The surface covered by the binder in this work was a stretch of β-strand, with the helices and loops beside it, on the MIP18 family-like domain-containing protein from Caldisericum exile. It presented a mixture of aromatic, aliphatic and acidic side chains. Every structure and outcome described here was computed, and none was confirmed by experiment.

Target sequence: MNELERKIIEALKKVKDPETGNDIISENLVYGFTPKEQYIKVFVSFEGSTPTCNFCKAISWTIIDKISSEIISALKEIGFETVEVVEELNPKLIYKAG

Starting binder, a 125-residue nanobody: QVQLVESGGGVVQTGDSLMLSCTVSGHTGRITVMGWFRQTPRKQREFVAAIRSSSGYAIYGNSVKGRFTVSRDNAKNMVYLRMNSLKPEDTAVYFCAVAKLFFDDLEDEDYYDYWGQGTQVTVSS

Structure prediction before any mutation:
Amino acid sequence: MNELERKIIEALKKVKDPETGNDIISENLVYGFTPKEQYIKVFVSFEGSTPTCNFCKAISWTIIDKISSEIISALKEIGFETVEVVEELNPKLIYKAG
Amino acid sequence: QVQLVESGGGVVQTGDSLMLSCTVSGHTGRITVMGWFRQTPRKQREFVAAIRSSSGYAIYGNSVKGRFTVSRDNAKNMVYLRMNSLKPEDTAVYFCAVAKLFFDDLEDEDYYDYWGQGTQVTVSS
Repeated sequence: MNELERKIIEALKKVKDPETGNDIISENLVYGFTPKEQYIKVFVSFEGSTPTCNFCKAISWTIIDKISSEIISALKEIGFETVEVVEELNPKLIYKAG
Repeated sequence: QVQLVESGGGVVQTGDSLMLSCTVSGHTGRITVMGWFRQTPRKQREFVAAIRSSSGYAIYGNSVKGRFTVSRDNAKNMVYLRMNSLKPEDTAVYFCAVAKLFFDDLEDEDYYDYWGQGTQVTVSS
């Protein structure tokens, strides 16, 4: 693991799941990431179960949006200019970009 | 607490095929990448193949591309390496390795968290 990858992991550990208070690395929410110069793509799995009701979907999207925003902020803090948060099983699904 | 056990090694002839298996057991947490490396006594460990466990996307080292195929069975926590058209230069100890997080450079052995003990493959000319 190189120094940049260590910095990325440390930054991601600052992002907490609001439901549990645990960081997203420790919860195995993050599957990996692919940095390229000042761009990074972060692969996450928010799919624990696909919501089947509207109320469940609304709660799920609010949490997804909060965590994704915090990922982007944390990685910009260490020097990335562009951050994408995508679904690991379907990387064409972009949860947030900034 | 995670254990990797390779099997399927042995002595074969040039041109033969062989299949290696690796069983991942213990605390099975999320494993995102499963890979194969090989080593001869005087060289650094060489990347052979890796597969992302979720998508099945595979990459191969240049020396084995077109001859070797990596696959996995997520339900059994197993990874396989089918080796076709074996050559004497494929003679090595083959190691199974897994990673909790994948990175851009899956060919770098430093990205793998757990390693098996290795299984010998010997290809006679």

Residues are numbered sequentially along each chain, without an antibody numbering scheme. Substitutions were always in the binder, and the residues they touched belong to the target. Each design was compared with the baseline, the best design up to that point. The starting nanobody could not be placed on the target reliably, so its residues had no known contacts.

The first design put isoleucine in place of Thr32 in CDR1 and tryptophan in place of Asp110 in CDR3. The predicted effect was weaker binding. The extra hydrophobic surface produced no dependable pose, leaving no contacts to explain the result.

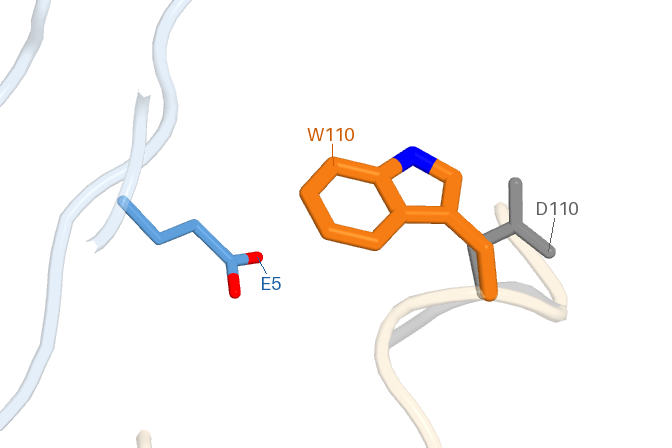
Tryptophan in place of Asp110 near target Glu5, with the old binder laid onto the new pose; close-ups show old side chains in gray, new ones in orange and target residues in blue. Each close-up shows one of several predicted models, with close polar atoms joined by dashes; the text counts only contacts that most of the models share.

The second had lysine in place of Phe103 and leucine in place of Asp110, both in CDR3. Predicted binding after these substitutions was weaker, and the nanobody's position remained uncertain.

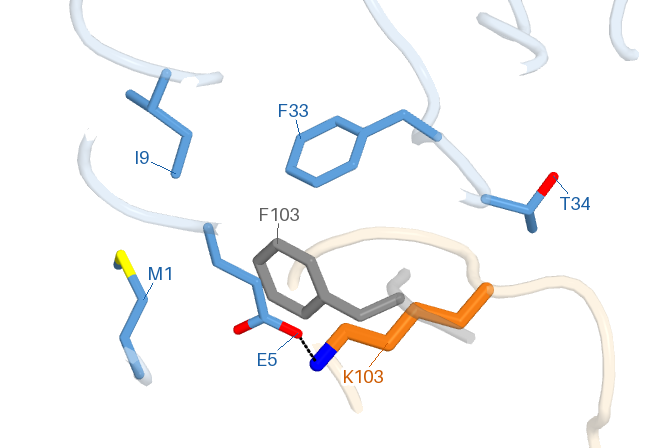
Lysine in place of Phe103, with target Met1, Glu5, Ile9, Phe33 and Thr34.

Next came isoleucine in place of Leu101 and leucine in place of Phe102, also in CDR3. Adding these was expected to weaken binding. Both kept the loop hydrophobic, but no clear binding mode emerged.

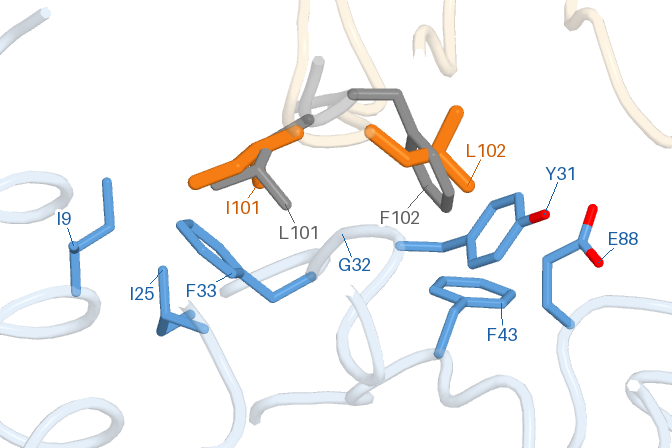
Isoleucine in place of Leu101 and leucine in place of Phe102, with target Ile9, Ile25, Tyr31, Phe33 and Phe43.

The fourth design used glycine in place of Lys100 and histidine in place of Leu101. The computed binding outcome, against the baseline, was a loss. Again the complex was too uncertain to suggest why.

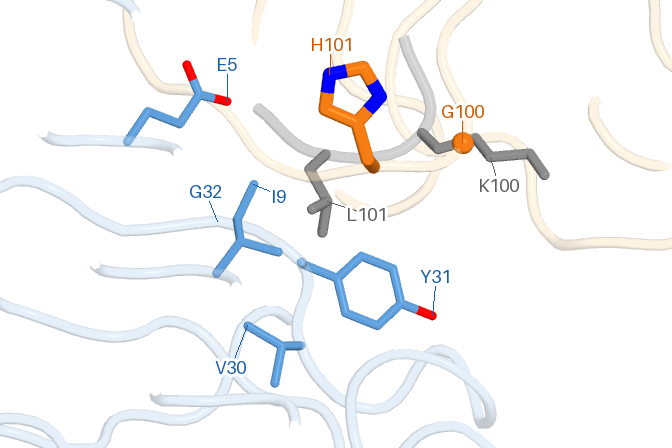
Glycine in place of Lys100 and histidine in place of Leu101, with target Glu5, Ile9, Val30 and Tyr31.

With phenylalanine in place of Thr32 and threonine in place of Phe102, the binder was predicted to hold on more loosely than the baseline. It too lacked a reliable pose, and the starting sequence was retained.

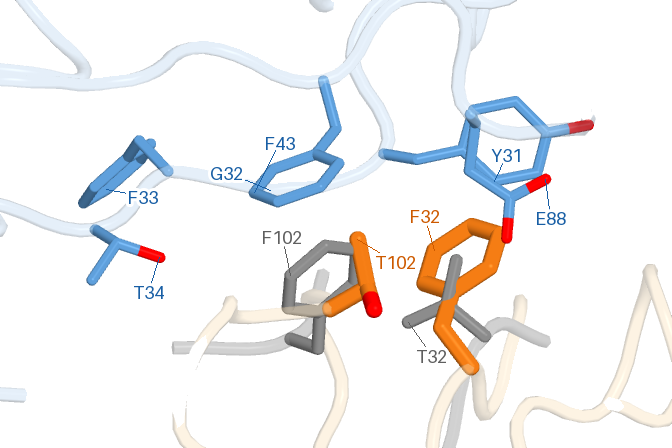
Phenylalanine in place of Thr32 and threonine in place of Phe102, with target Tyr31, Phe33, Phe43 and Glu88.

Tryptophan in place of Phe103 and aspartate in place of Glu107, both in CDR3, were evaluated together, and the predicted effect on binding was strongly favorable. A well-defined pose appeared, with Trp103 resting against the target's Glu5, Ile8 and Ile9 on a helix and Phe33 on the strand. The broad indole ring plausibly bridged these two elements. Asp107 made no consistent contact, which pointed to the tryptophan, although neither was tested alone. Both were carried forward in the new baseline.

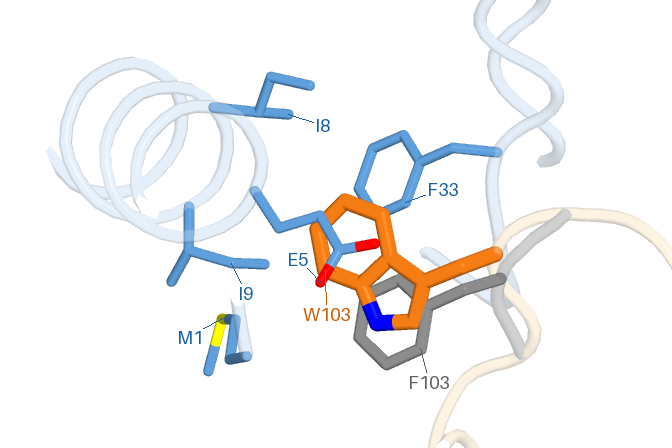
Tryptophan in place of Phe103, with target Met1, Glu5, Ile8, Ile9 and Phe33.

The seventh design placed phenylalanine at Leu101, which had touched only Tyr31, and tyrosine at Trp103, which had spanned helix and strand. The expected effect was weaker binding. Phe101 reached Ile25 and the run from Val30 to Phe33, and the binder's Ser54 picked up packing against Glu88. Tyr103, however, gave up Ile8 while gaining Met1. The smaller, more polar ring at 103 may have cost more than the other contacts supplied.

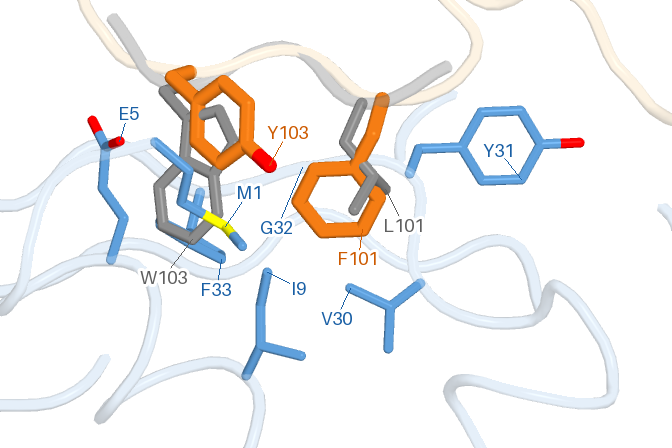
Phenylalanine in place of Leu101 and tyrosine in place of Trp103, with target Glu5, Ile9, Val30, Tyr31 and Phe33.

The eighth had methionine in place of Arg52 in CDR2 and histidine in place of Phe102. Arg52 had only grazed Phe43 and Glu88. Phe102 had formed backbone-to-backbone hydrogen bonds with Tyr31 and Phe33 and lain against Tyr31, Gly32 and Phe43. Modelled binding afterward was much weaker, and the pose became unreliable. Histidine may have been too small and polar for this aromatic patch, and methionine removed a positive charge near Glu88.

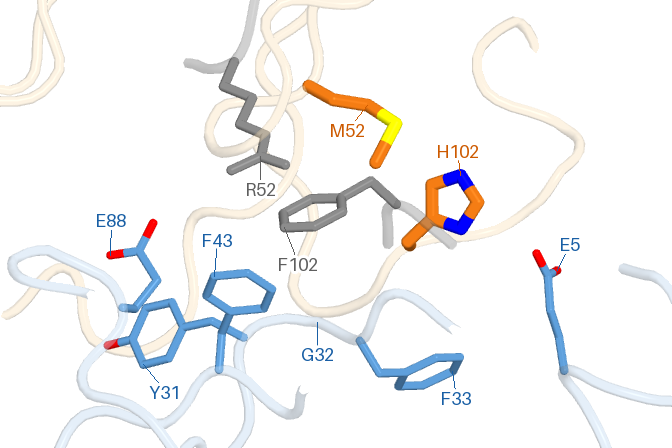
Methionine in place of Arg52 and histidine in place of Phe102, with target Tyr31, Phe33, Phe43 and Glu88.

In CDR2, histidine went in place of Ser54, which had touched Tyr31 and hydrogen-bonded to Glu88, and tryptophan in place of Ser55, which had just brushed Glu88. Adding these was expected to make binding far weaker. No trustworthy pose remained. Two rings in place of two small side chains may have crowded the target loop carrying Glu88.

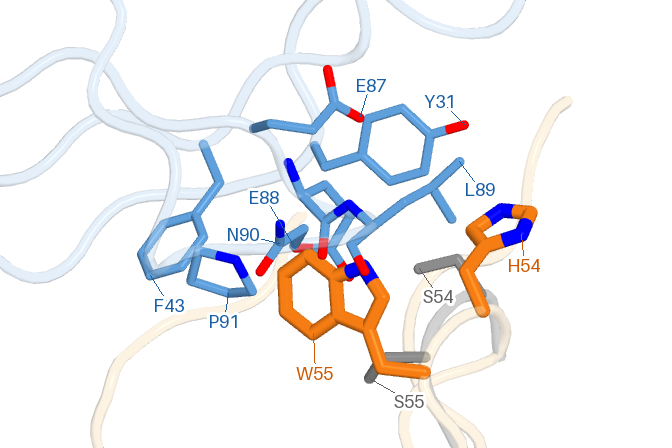
Histidine in place of Ser54 and tryptophan in place of Ser55, laid onto the earlier design's pose, with target Tyr31, Glu88, Leu89 and Pro91.

The tenth design combined tyrosine in place of Trp103, the contact for Glu5, Ile8, Ile9 and Phe33, with aspartate in place of Leu106, which had no persistent partner. The computed outcome for binding was a large loss, and the binder could no longer be placed with confidence. Tyrosine probably covered the patch less well, though a further acid in an already acidic CDR3 could also have disturbed the loop.

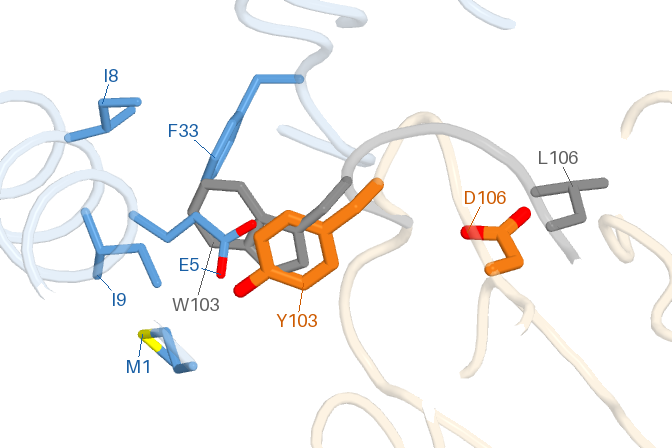
Tyrosine in place of Trp103 and aspartate in place of Leu106, with target Glu5, Ile8, Ile9 and Phe33.

Next were tryptophan in place of Leu101, a neighbor of Tyr31, and glutamate in place of Asp104, which had lightly touched Phe33. The binder was predicted to hold on far more loosely than the baseline, and had no dependable pose. Tryptophan may have exceeded the room at 101, or the longer acid may have altered the loop's shape.

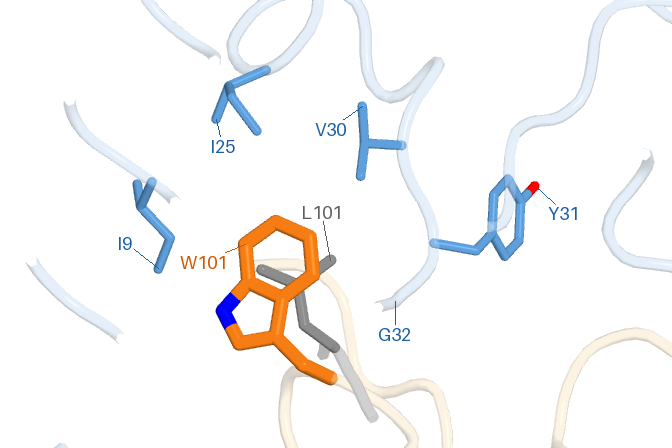
Tryptophan in place of Leu101, with target Ile9, Ile25, Val30, Tyr31 and Gly32.

The twelfth design had serine in place of Thr32 and isoleucine in place of Ser54. Both old residues had touched Tyr31, and Ser54 had also hydrogen-bonded to Glu88. The predicted call on binding was favorable. Ser32 stayed against Tyr31 and added a hydrogen bond to its backbone, while Ile54 traded the serine's hydrogen bond for packing across Tyr31, Glu88 and Leu89. The binder's Leu101 also reached Phe33, and its Arg30 gained contact with Val30 but lost a hydrogen bond to the Asn28 backbone. A closer fit around Tyr31 was the probable reason, and both substitutions joined the baseline.

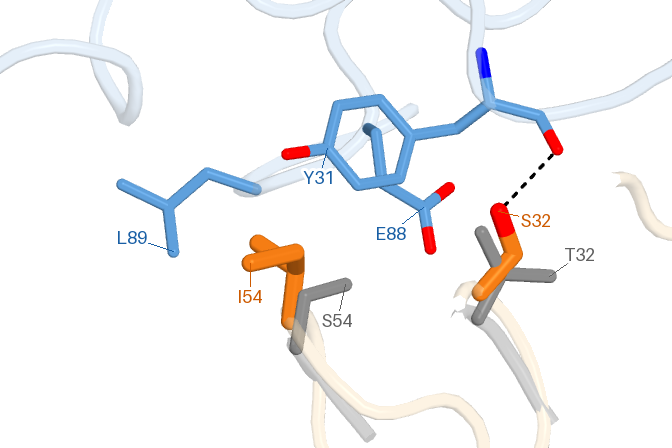
Serine in place of Thr32 and isoleucine in place of Ser54, with target Tyr31, Glu88 and Leu89.

Lysine in place of Arg30 in CDR1 was then paired with valine in place of Arg52. Arg30 had hydrogen-bonded to Asn28 and the Val30 backbone and lain against both residues and Tyr31. In this baseline, Arg52 formed a salt bridge with Glu88. The predicted effect was much weaker binding, with the pose no longer defined. Valine could not make the salt bridge, and lysine lacked arginine's flat group of several hydrogen-bond donors, so either could have been responsible.

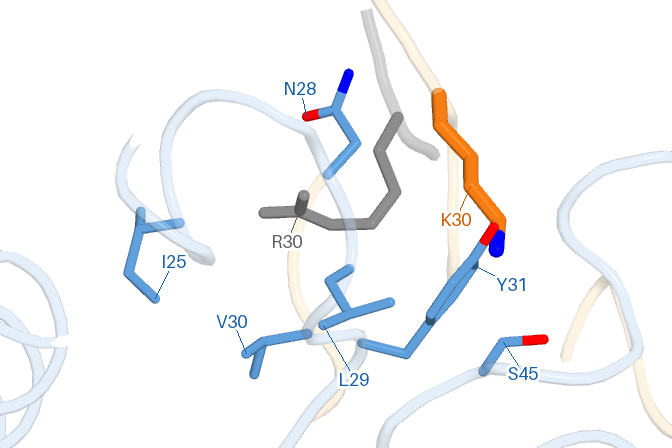
Lysine in place of Arg30, laid onto the earlier design's pose, with target Asn28, Val30 and Tyr31.

The fourteenth design had phenylalanine in place of Leu101 and tryptophan in place of Phe102. Leu101 had touched Val30, Tyr31 and Phe33. Phe102 had paired with the strand's backbone and covered Tyr31, Gly32, Phe43 and Glu88. Predicted binding after the change was stronger. Phe101 left Tyr31 and settled among Ile9, Ile25, Val30 and Phe33. Trp102 kept the earlier contacts, extended to Thr34 and hydrogen-bonded to Glu88. Larger rings seemed to fill both sides of the strand better, even though the binder's Tyr111 let go of Glu5 and its Arg30 stopped packing against Val30. This became the baseline. Phe101 had earlier appeared in a losing design alongside Tyr103, a reminder that one result for a pair says little about either member.

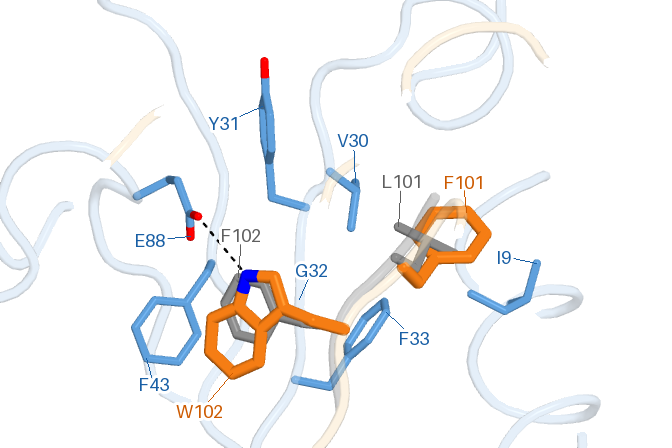
Phenylalanine in place of Leu101 and tryptophan in place of Phe102, with target Ile9, Val30, Tyr31, Phe33, Phe43 and Glu88.

The next design put leucine in place of Arg52, the salt-bridge partner of Glu88, and glycine in place of Asp104, whose backbone had hydrogen-bonded to that of Phe33. Adding these was expected to weaken binding greatly. The pose became uncertain, as with the other uncharged replacements for Arg52. The missing charge was a plausible cause, although glycine may also have made the strand-pairing segment too flexible.

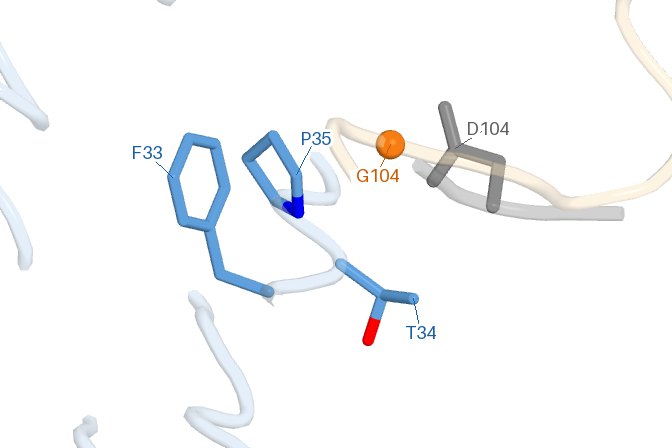
Glycine in place of Asp104, with target Phe33, Thr34 and Pro35.

The sixteenth restored serine in place of Ile54, which had covered Tyr31, Glu88 and Leu89, and leucine in place of Phe101, which had sat among Ile9, Ile25, Val30 and Phe33. The modelled binding outcome was a large loss against the baseline. Ser54 touched only Glu88, regaining its hydrogen bond, and Leu101 shifted toward Tyr31, away from both isoleucines. The binder's Asp104 met Thr34 and its Tyr111 returned to Glu5, but these contacts apparently could not replace the lost hydrophobic packing.

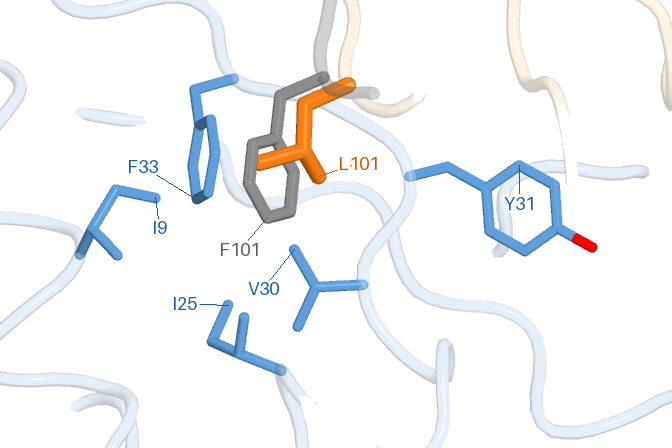
Leucine in place of Phe101, with target Ile9, Ile25, Val30, Tyr31 and Phe33.

Methionine in place of Phe101 came with tyrosine in place of Trp102, changing the residue in that hydrophobic cluster and the one stretching from Thr34 to Glu88. The binder was predicted to hold on much more loosely than the baseline. Met101 kept only Ile9 and Phe33. Tyr102 preserved the backbone pairing and the Glu88 hydrogen bond but missed Thr34. Elsewhere in the binder, Ile54 lost Glu88, Trp103 lost Pro35 and Tyr111 regained Glu5. Keeping the hydrogen bonds thus seemed insufficient when the packing thinned.

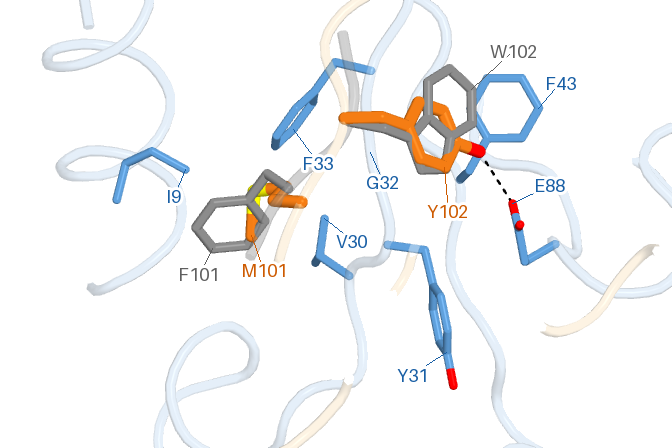
Methionine in place of Phe101 and tyrosine in place of Trp102, with target Ile9, Val30, Tyr31, Phe33, Phe43 and Glu88.

The eighteenth design had leucine in place of Phe101, from the same cluster, and phenylalanine in place of Trp103, which now touched Glu5, Ile8, Ile9, Phe33 and Pro35. The computed call on binding was strongly unfavorable. Leu101 lost Ile25 and Phe33 while picking up Tyr31, and Phe103 lost Ile8 and Pro35 while picking up Met1. The binder's Tyr111 again met Glu5, but its Asp104 lost the backbone bond to Phe33, suggesting that the smaller side chains seated the loop less securely.

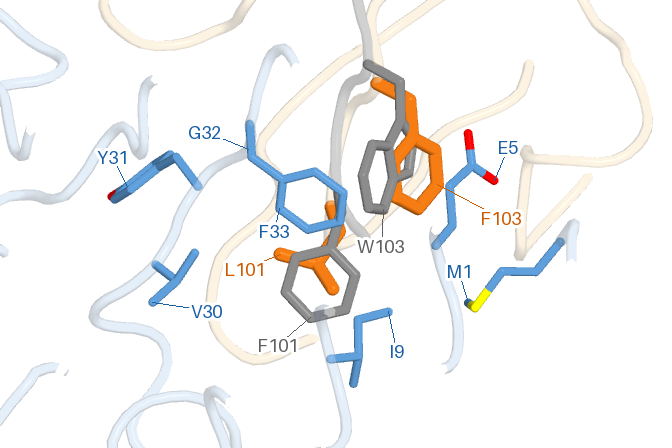
Leucine in place of Phe101 and phenylalanine in place of Trp103, with target Met1, Glu5, Ile9, Val30, Tyr31 and Phe33.

Phenylalanine in place of Trp102 and tyrosine in place of Trp103 changed the two rings that had together reached from Ile8 to Glu88. The expected effect was far weaker binding. Phe102 lost Thr34 and the Glu88 hydrogen bond, and Tyr103 retained only Glu5 and Phe33. The binder's Phe101 and Asp104 both lost their contacts with Phe33, while its Tyr111 touched Glu5. The two indoles had probably helped hold their neighbors in position as well.

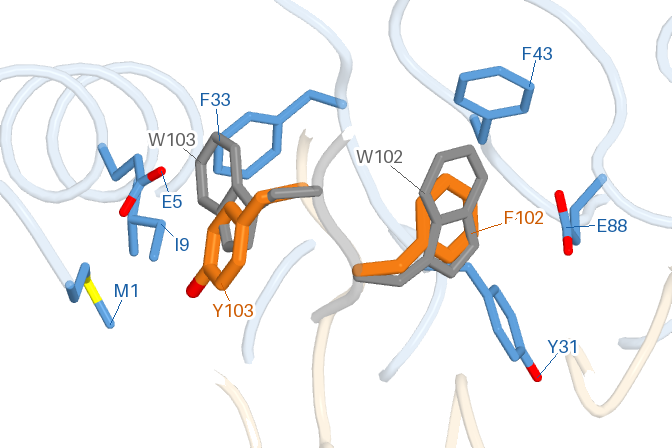
Phenylalanine in place of Trp102 and tyrosine in place of Trp103, with target Glu5, Ile9, Tyr31, Phe33, Phe43 and Glu88.

The best design overall was the fourteenth, carrying Ser32, Ile54, Phe101, Trp102, Trp103 and Asp107. It had a confidently modelled interface and was predicted to bind far better than the starting nanobody.

Its sequence: QVQLVESGGGVVQTGDSLMLSCTVSGHTGRISVMGWFRQTPRKQREFVAAIRSISGYAIYGNSVKGRFTVSRDNAKNMVYLRMNSLKPEDTAVYFCAVAKFWWDDLDDEDYYDYWGQGTQVTVSS

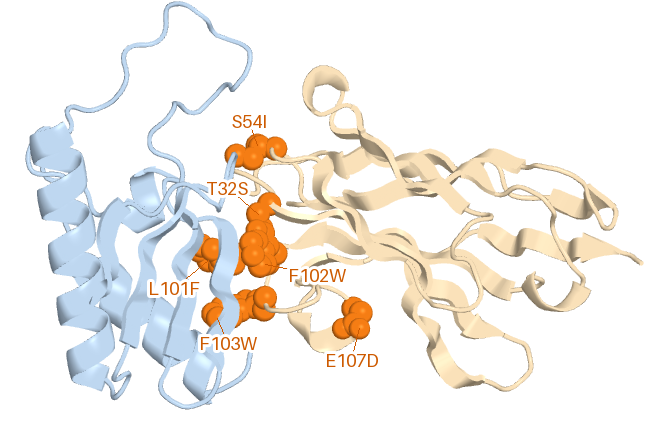
The whole final complex, with the target in pale blue, the binder in pale orange and side chains that differ from the start as orange spheres.

The predictions favored a binder whose CDR3 paired with the target's strand, through backbone hydrogen bonds from position 102 to Tyr31 and Phe33 and from 104 to Phe33, and surrounded that pairing with large aromatic side chains. These were phenylalanine at 101 against Ile9, Ile25, Val30 and Phe33, tryptophan at 102 across Tyr31, Gly32, Thr34, Phe43 and Glu88, and tryptophan at 103 over Glu5, Ile8, Ile9, Phe33 and Pro35. Around this core, they favored arginine at 30 to hydrogen-bond with Asn28, Val30 and Tyr31, a small serine at 32 to reach the Tyr31 backbone, arginine at 52 to pair with Glu88, and an aliphatic isoleucine at 54 against Tyr31 and Leu89.

They argued against smaller side chains at 101 to 103, tryptophan at 101, rings at both 54 and 55, and replacing either arginine or Asp104. Contact between the binder's Tyr111 and the target's Glu5 appeared dispensable. Because every substitution was made as half of a pair, these preferences are best supported where they recurred, above all for tryptophan at 103 and arginine at 52.